The target is a BPM/SPOP BACK domain-containing protein from the grass family (Poaceae), possibly a single domain of it: MDQHEESAMAQHRLVAADRYALERLKLICEEELCNCIDTSSVATILALAEQHHCHELKAACLVFLSSPNNLDAAIESEGFEFLTKSCPGVIKDLLKSQVAPSILGKRKSGA

The starting binder is a nanobody (VHH) of 120 residues: QWQLVESGGGLVQAGGSLRLSCTASGFTDLIYLMAWYRQTAGNEREWVAFISLRGPINYAKSVKGRFTISRDNAKNTVYLQMNSLKPEDTAVYYCATVTIDDDGELDFHWGQGTPVTVSS

Structure prediction before any mutation:
């Protein structure tokens, strides 16, 4: 079974697990999908994570996308249009993921 | 107030190894993910690796097989074991966390960085 088939099967299981409130299965699916994140799958996985309130999986997708090369490739994927239409709030999260340390880092008081 | 403290950077010869550490303290929200990034002069920051709260790990293609991320479950500490280092790994390495508050708002937090120099 190739990686795209594994990702698609895990996505279907996540949706079913969430629909039927199978919490352990949902967490297992989130873990599987974290391992499946790549430039072709990340937009679809992020949309599912947002829709199904999978906070850890969402964070993993955003960290992956915080690399400009990964973001550039993901923007061209078929899933990206679906993501922006179905999850418009994700743009704020993507912008947060891109901010440099010198802008957002806190300095210690004192010293 | 939250703090991210990186350590372990330094000067090393090509082919050598370094181990970076990052300790998170003062966070009031749950840390869902800790990550390493790096940035070379004049270039954009690049993600290197992450480790999620429940254990899943992933790496940038450029470091897979050479770098290993790990954590101490109890201490909010993440490590990056860097083996077979190349001059192109020369960068400032930054630790980051992703937190999510009670309202579901996601935030990124960045450390000050620890410099790594790999000499040829």
């Amino acid at each position: 079974m190739d990686q795209h088939e594994e990702s698609a099967m895990a996505q279907h299981r996540l949706v079913a697990a969430d629909r039927y409130a199978l919490e352990r299965l949902k967490l297992i699916c989130e873990e599987e999908l974290c391992n499946c994140i790549d430039t072709s799958s990340v937009a679809t996985i992020l949309a599912l994570a947002e829709q199904h309130h999978c906070h850890e999986l969402k964070a993993a997708c955003l960290v992956f996308l915080s690399s400009p090369n990964n973001l550039d490739a993901a923007i061209e994927s078929e899933g990206f249009e679906f993501l922006t239409k179905s999850c418009p709030g994700v743009i704020k999260d993507l912008l947060k993921s891109q901010v440099a340390p010198s802008i957002l880092g806190k300095r210690k008081s004192g010293a | 107030q939250w703090q991210l403290v990186e350590s372990g950077g330094g000067l090393v010869q090509a082919g050598g190894s370094l181990r970076l550490s990052c300790t998170a303290s003062g966070f009031t929200d749950l840390i869902y993910l800790m990550a390493w990034y790096r940035q070379t002069a004049g270039n954009e920051r690049e993600w290197v690796a992450f480790i999620s709260l429940r254990g899943p790990i992933n790496y940038a293609k450029s470091v897979k097989g050479r770098f290993t991320i790990s954590r101490d479950n109890a201490k909010n500490t993440v490590y990056l074991q860097m083996n077979s280092l190349k001059p192109e790994d020369t960068a400032v390495y930054y630790c980051a966390t992703v937190t999510i508050d009670d309202d579901g708002e996601l935030d990124f937090h960045w450390g000050q960085g620890t410099p790594v120099t790999v000499s040829s």

The site is mostly helical. A target stretch from His55 to Pro68 offers polar residues at one end, including Glu56, followed by a nonpolar patch around Ala59, Ala60 and Val63. The binder covers it with its three binding loops (CDR1 to CDR3) and part of its framework. CDR2 also reaches target Leu27 to Ile37, and CDR3 reaches Lys92 to Pro101.

Numbering is sequential along each chain and follows no antibody scheme. All structures and outcomes here are computed, and none has been measured.

## Variant 1

Two CDR2 edits change arginine 54 to asparagine and asparagine 58 to aspartate. Arg54 lies against target Leu27 and holds Glu56 through a salt bridge and a backbone hydrogen bond, while Asn58 only grazes target Cys34, Asn35 and Ile37.

The result is a large predicted loss against the start, which remains the incumbent. No reliable binding pose emerges. Making the loop more negative beside acidic target residues may be unfavorable, but neither edit can be blamed alone.

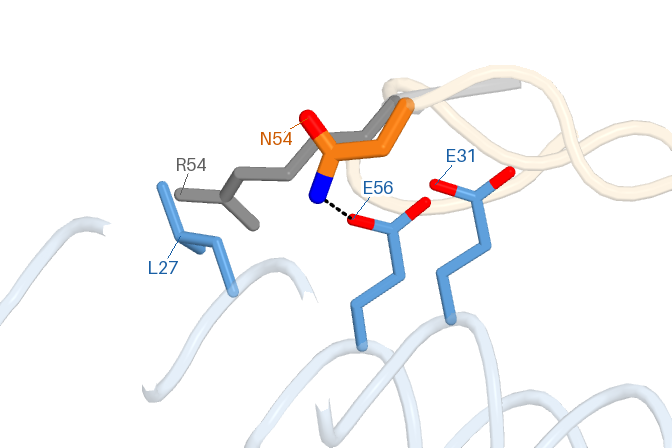
Arginine 54 to asparagine near target Leu27, Glu31 and Glu56, with the old side chain gray, the new one orange and target residues blue. Dashes in these pictures mark polar contacts in a single prediction; the text follows the consensus of the predictions, so the two can differ.

## Variant 2

This variant changes phenylalanine 50 to histidine in CDR2 and isoleucine 100 to tryptophan in CDR3. Phe50 rests on target Ile37, Ala60 and Val63, and Ile100 on target His55.

Predicted binding is about the same, and the incumbent stays. His50 keeps only Ala60, while Trp100 spreads over target His55, Lys58 and Ala59. Added contact in one loop may offset lost contact in the other.

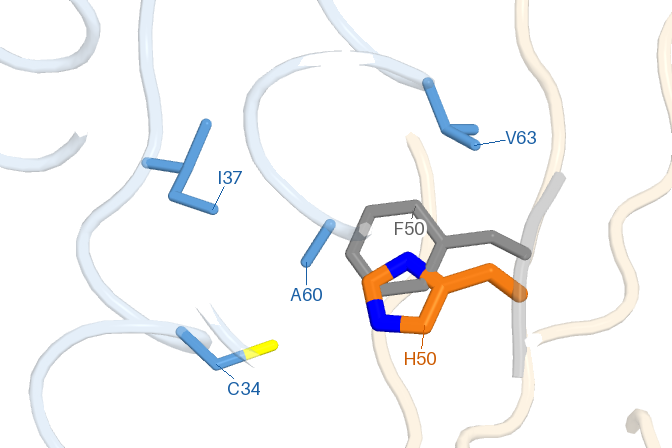
Phenylalanine 50 to histidine, with target Cys34, Ile37, Ala60 and Val63.

## Variant 3

The edits are asparagine 58 to phenylalanine and, in CDR3, valine 98 to tryptophan. Asn58 is only lightly engaged, and Val98 sits against target Ala59.

A large predicted loss follows, and both edits are dropped. The binder cannot be placed with confidence. Either aromatic side chain could be too bulky for the space available.

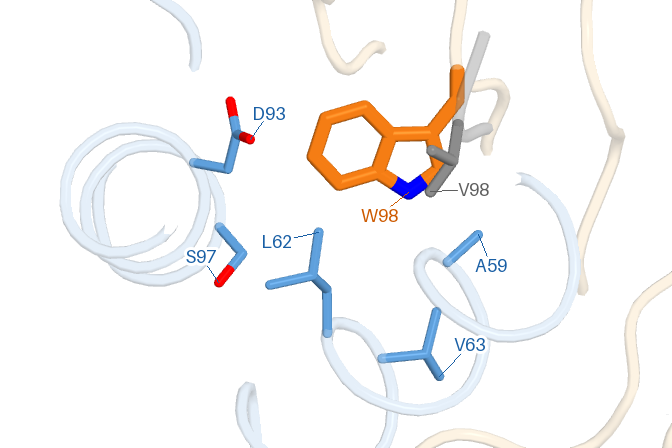
Valine 98 to tryptophan, with target Ala59, Leu62, Val63, Asp93 and Ser97.

## Variant 4

A single edit takes asparagine 58 to leucine, replacing the amide that skims target Cys34, Asn35 and Ile37.

It brings a predicted loss and is not kept. Leu58 meets Ile37. Elsewhere, binder Arg45 gains a hydrogen bond to the backbone of target Val99, and binder Leu106 leaves target Leu62. Position 58 may prefer a polar amide, though the contacts give no clear cause.

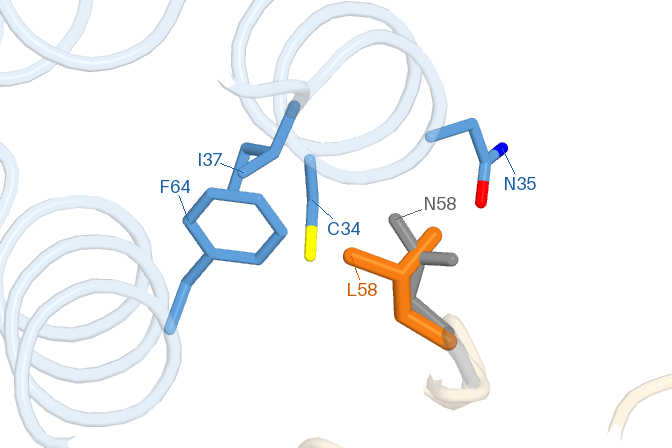
Asparagine 58 to leucine, with target Cys34, Asn35, Ile37 and Phe64.

## Variant 5

Tyrosine 32 to alanine in CDR1 is paired with glycine 104 to leucine in CDR3. Tyr32 lies on target His55 and Glu56, while Gly104 hardly reaches His55.

The pair gives a predicted gain and becomes the incumbent. Leu104 now rests on His55, Ala32 only brushes Glu56, and binder Leu106 loses target Leu62. The leucine plausibly supplies packing that glycine cannot, but the effects of the two edits are not separated.

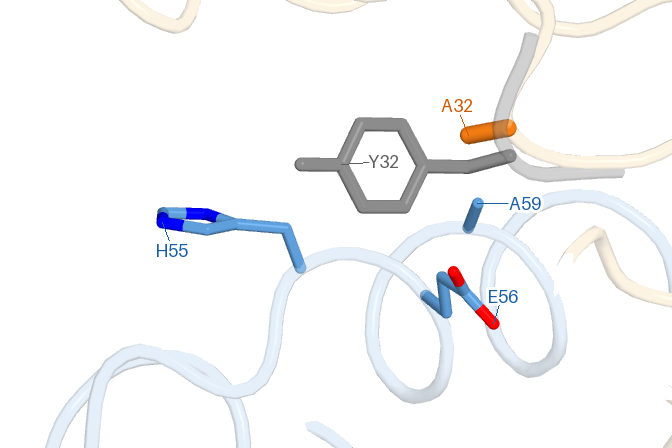
Tyrosine 32 to alanine, with target His55, Glu56 and Ala59.

## Variant 6

The next edit is alanine 32 to isoleucine, where the incumbent makes only marginal contact with target Glu56.

This is a predicted gain, and Ile32 is carried forward. It fits against target His55, Glu56 and Ala59. A branched aliphatic side chain probably fills space that alanine's methyl group leaves empty.

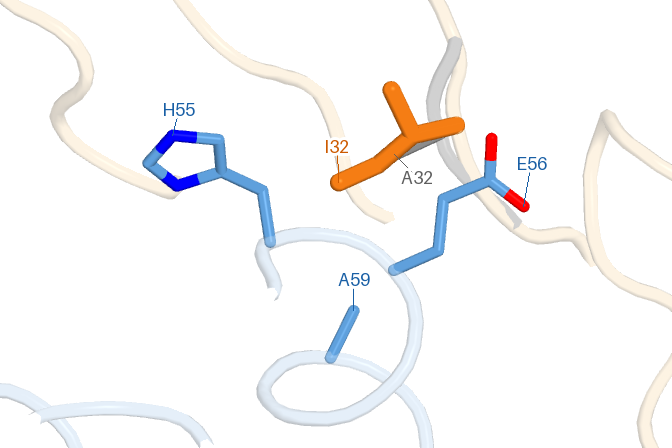
Alanine 32 to isoleucine, with target His55, Glu56 and Ala59.

## Variant 7

In CDR3, the edit is leucine 106 to phenylalanine. Leu106 contacts target Lys58 and Ala59 and makes a backbone hydrogen bond to Lys96.

The prediction is essentially unchanged, so leucine stays. Phe106 keeps those interactions and adds target His55 and Leu62. However, binder Ile32 loses target Glu56, and binder Arg54 loses a salt bridge to target Glu30. These shifts may cancel out.

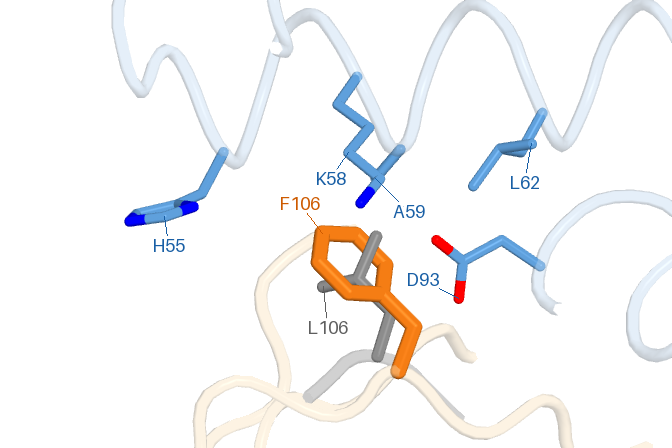
Leucine 106 to phenylalanine, with target His55, Lys58, Ala59, Leu62 and Asp93.

## Variant 8

Changing serine 52 to glycine removes a CDR2 side chain that hydrogen-bonds to target Glu56.

There is no clear predicted gain or loss, and the incumbent stands. Gly52 scarcely contacts Glu56, which gains binder Pro56 as a neighbor and loses binder Ile32. The serine's hydrogen bond appears dispensable, perhaps because binder Arg54 also holds this glutamate.

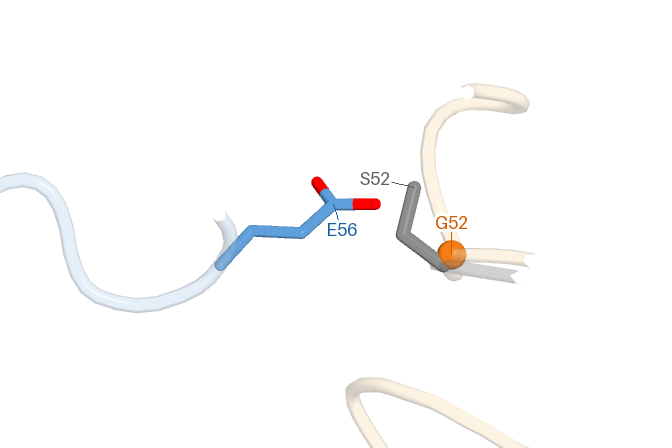
Serine 52 to glycine, with target Glu56.

## Variant 9

The edit is glutamate 105 to aspartate in CDR3. Glu105 forms a salt bridge with target Lys92 but also sits near the like charge of target Asp93.

Predicted binding holds level, and the edit is not adopted. The shorter Asp105 makes no steady target contact. Giving up an attraction and a repulsion together may leave little net effect.

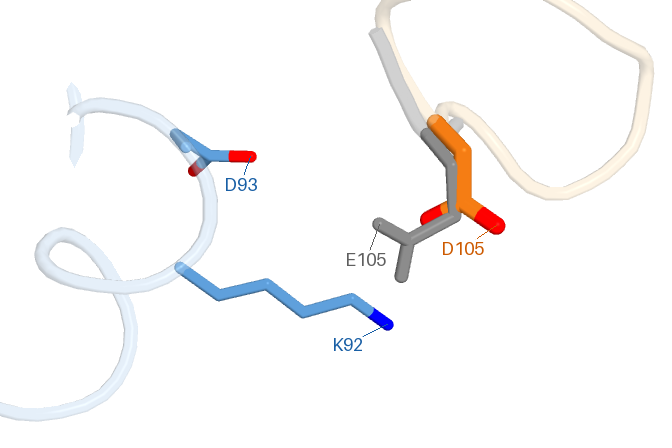
Glutamate 105 to aspartate, with target Lys92 and Asp93.

## Variant 10

Here leucine 33 to glutamine in CDR1 accompanies glutamate 105 to aspartate. Leu33 covers target Ala59, Ala60 and Val63, and Glu105 pairs with target Lys92.

The variant is predicted to match the incumbent, which stays. Gln33 keeps the packing and adds a hydrogen bond to the backbone of target Glu56, while Asp105 again disengages. Among other shifts, binder Tyr37 loses its hydrogen bond to target Ser66, and binder Trp47 leaves Val63. Such losses may balance the new bond.

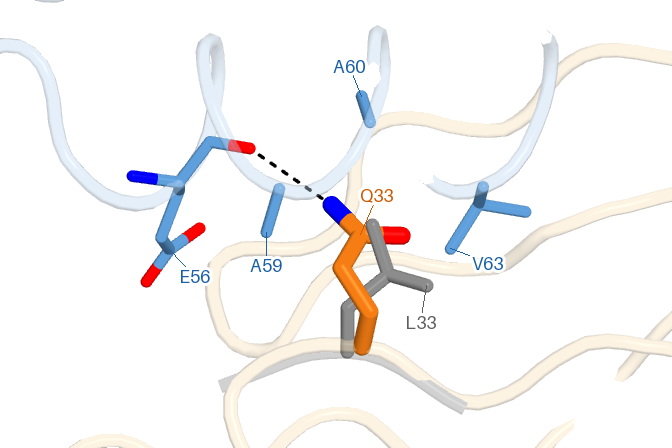
Leucine 33 to glutamine, with target Glu56, Ala59, Ala60 and Val63.

## Variant 11

This variant combines isoleucine 32 to phenylalanine with isoleucine 100 to asparagine. Both isoleucines touch target His55, and Ile32 also meets Glu56 and Ala59.

The predicted loss is large, and neither edit is kept. Phe32 retains the same partners, but Asn100 has no stable contact. Binder Leu106 and Phe108 both release target Lys96, though they gain contacts nearby. Losing nonpolar packing at position 100 may unsettle CDR3, but the larger ring at 32 could also contribute.

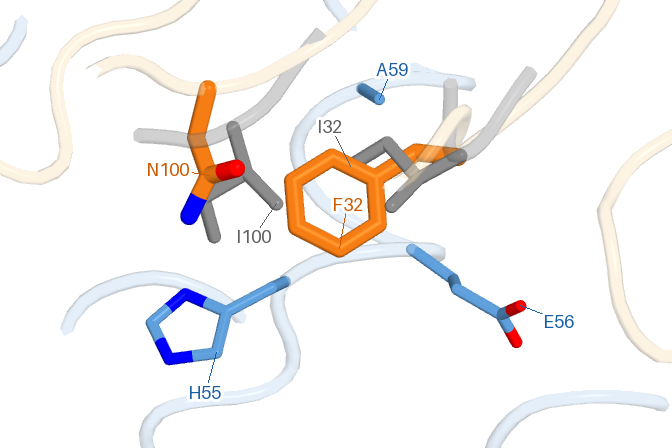
Isoleucine 32 to phenylalanine and isoleucine 100 to asparagine, with target His55, Glu56 and Ala59.

## Variant 12

The edits are alanine 35 to valine in CDR1 and phenylalanine 50 to methionine. Ala35 just reaches target Val63, and in the incumbent Phe50 lies against target Cys34, Ile37 and Ala60.

Little changes in predicted binding, so the incumbent is retained. Val35 contacts Val63, and Met50 covers Ala60 and Val63. Meanwhile, binder Leu33 loses Ala60 and binder Tyr37 loses Val63. The edits seem to redistribute contact on a patch that is already covered.

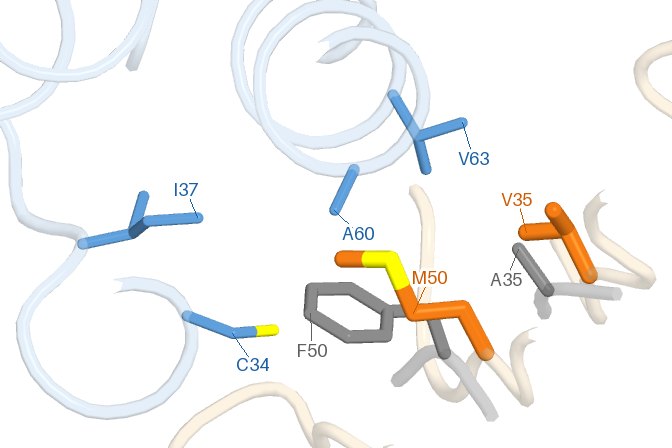
Phenylalanine 50 to methionine and alanine 35 to valine, with target Cys34, Ile37, Ala60 and Val63.

## Variant 13

In CDR2, proline 56 to leucine replaces a residue that rests on target Glu31 and Cys34.

A predicted gain makes this the new incumbent. Binder Leu56 reaches target Glu30, Glu31, Glu56 and Leu57, although binder Phe50 loses target Ile37. The longer side chain probably helps by bridging two target helices, lying against a leucine and the nonpolar stems of the glutamates.

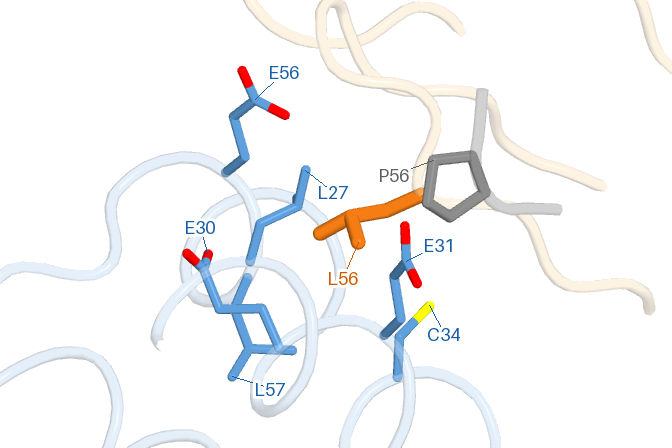
Proline 56 to leucine, with target Leu27, Glu30, Glu31, Cys34, Glu56 and Leu57.

## Variant 14

The edit is arginine 54 to serine. Arg54 touches target Leu27, forms salt bridges with target Glu30 and Glu56, and makes a backbone hydrogen bond to Glu56.

The predicted outcome is neutral, and arginine stays. Ser54 keeps the backbone bond and adds its own hydrogen bond to Glu56, while binder Leu56 loses target Leu57. The salt bridges thus appear replaceable, which suggests that losing one does not fully explain variant 1.

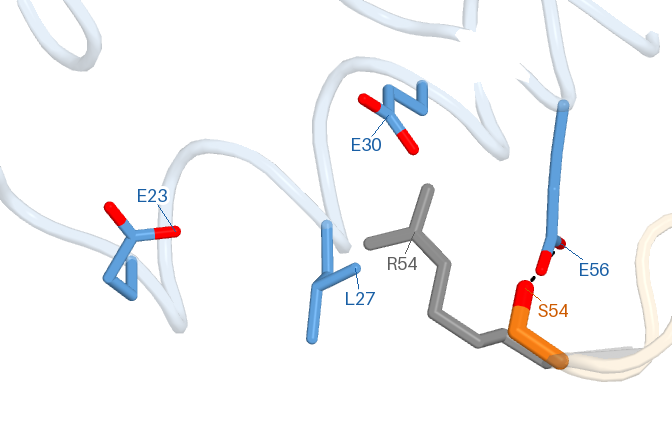
Arginine 54 to serine, with target Glu23, Leu27, Glu30 and Glu56.

## Variant 15

This variant changes serine 52 to histidine. Ser52 sits against target Glu56 and hydrogen-bonds to it.

The edit causes a large predicted loss and is discarded. His52 makes only glancing contact with target Cys34 and Glu56. Binder Arg54 loses its backbone bond to Glu56, and binder Ile32 and Leu56 lose target His55 and Glu30, respectively. Since glycine is tolerated here, crowding by the ring is a likelier cause than the missing hydroxyl.

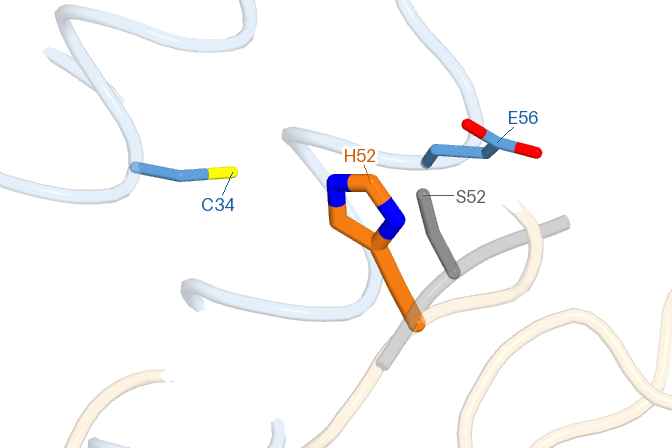
Serine 52 to histidine, with target Cys34 and Glu56.

## Variant 16

The edit is asparagine 58 to valine. In the incumbent, Asn58 hydrogen-bonds to the backbone of target Cys34.

The outcome is a predicted loss, so asparagine stays. Val58 touches Cys34, but its side chain cannot form that bond. Backbone hydrogen bonds shift elsewhere, and binder Leu33 and Leu56 lose target Val63 and Glu56, respectively. The missing bond may contribute, though leucine also fares worse in variant 4, where Asn58 starts without it.

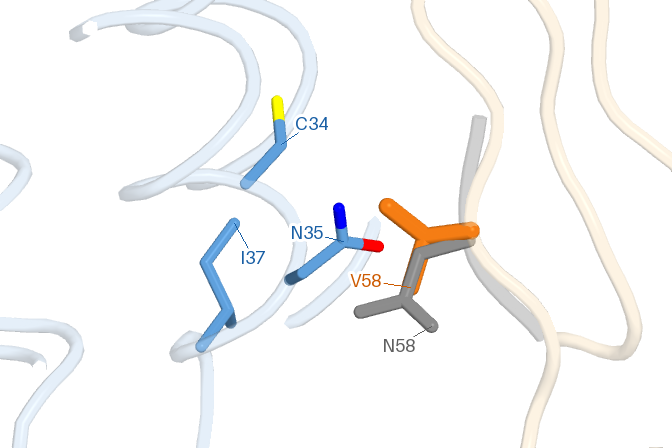
Asparagine 58 to valine, with target Cys34, Asn35 and Ile37.

## The best design and what the predictions favor

The best design overall is variant 13: QWQLVESGGGLVQAGGSLRLSCTASGFTDLIILMAWYRQTAGNEREWVAFISLRGLINYAKSVKGRFTISRDNAKNTVYLQMNSLKPEDTAVYYCATVTIDDDLELDFHWGQGTPVTVSS

It differs from the start by tyrosine 32 to isoleucine, proline 56 to leucine and glycine 104 to leucine. Together these give a large predicted gain, with a confidently modelled interface.

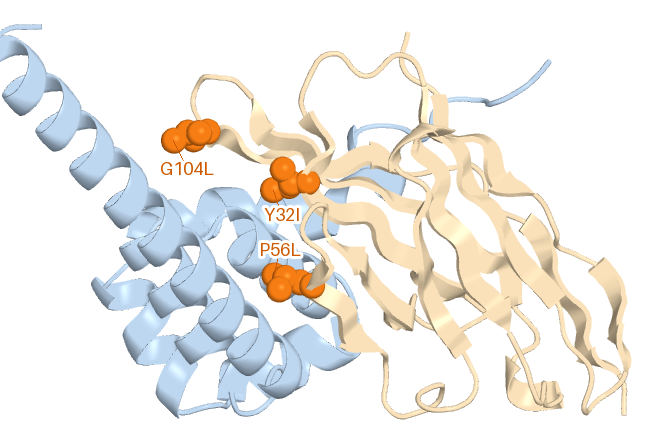
The final complex, with the target pale blue, the binder pale orange and the side chains that differ from the start as orange spheres.

The predictions favor medium-sized aliphatic side chains around target His55 and Glu56: isoleucine at binder position 32 and leucine at 56, accompanied by Ile100 and Leu104, whose individual effects are untested. Binder Leu33, Tyr37, Trp47, Phe50 and Val98 cover the nonpolar patch, while Leu106, Phe108 and Trp110 extend the interface to target Lys96 through Pro101. Extra bulk at 106, or repacking at 35 and 50, brings no predicted benefit.

In CDR2, the predictions favor a small residue at 52, asparagine at 58, and a residue at 54 that keeps hydrogen bonding to target Glu56, as arginine and serine both do. The salt bridges from 54 and 105 appear optional. The clearest things to avoid are bulk at 52 and nonpolar replacements at 58. Asparagine at 54 or 100, aspartate at 58, tryptophan at 98 and phenylalanine at 32 also warrant caution, although each appears only in a paired edit with a large predicted loss.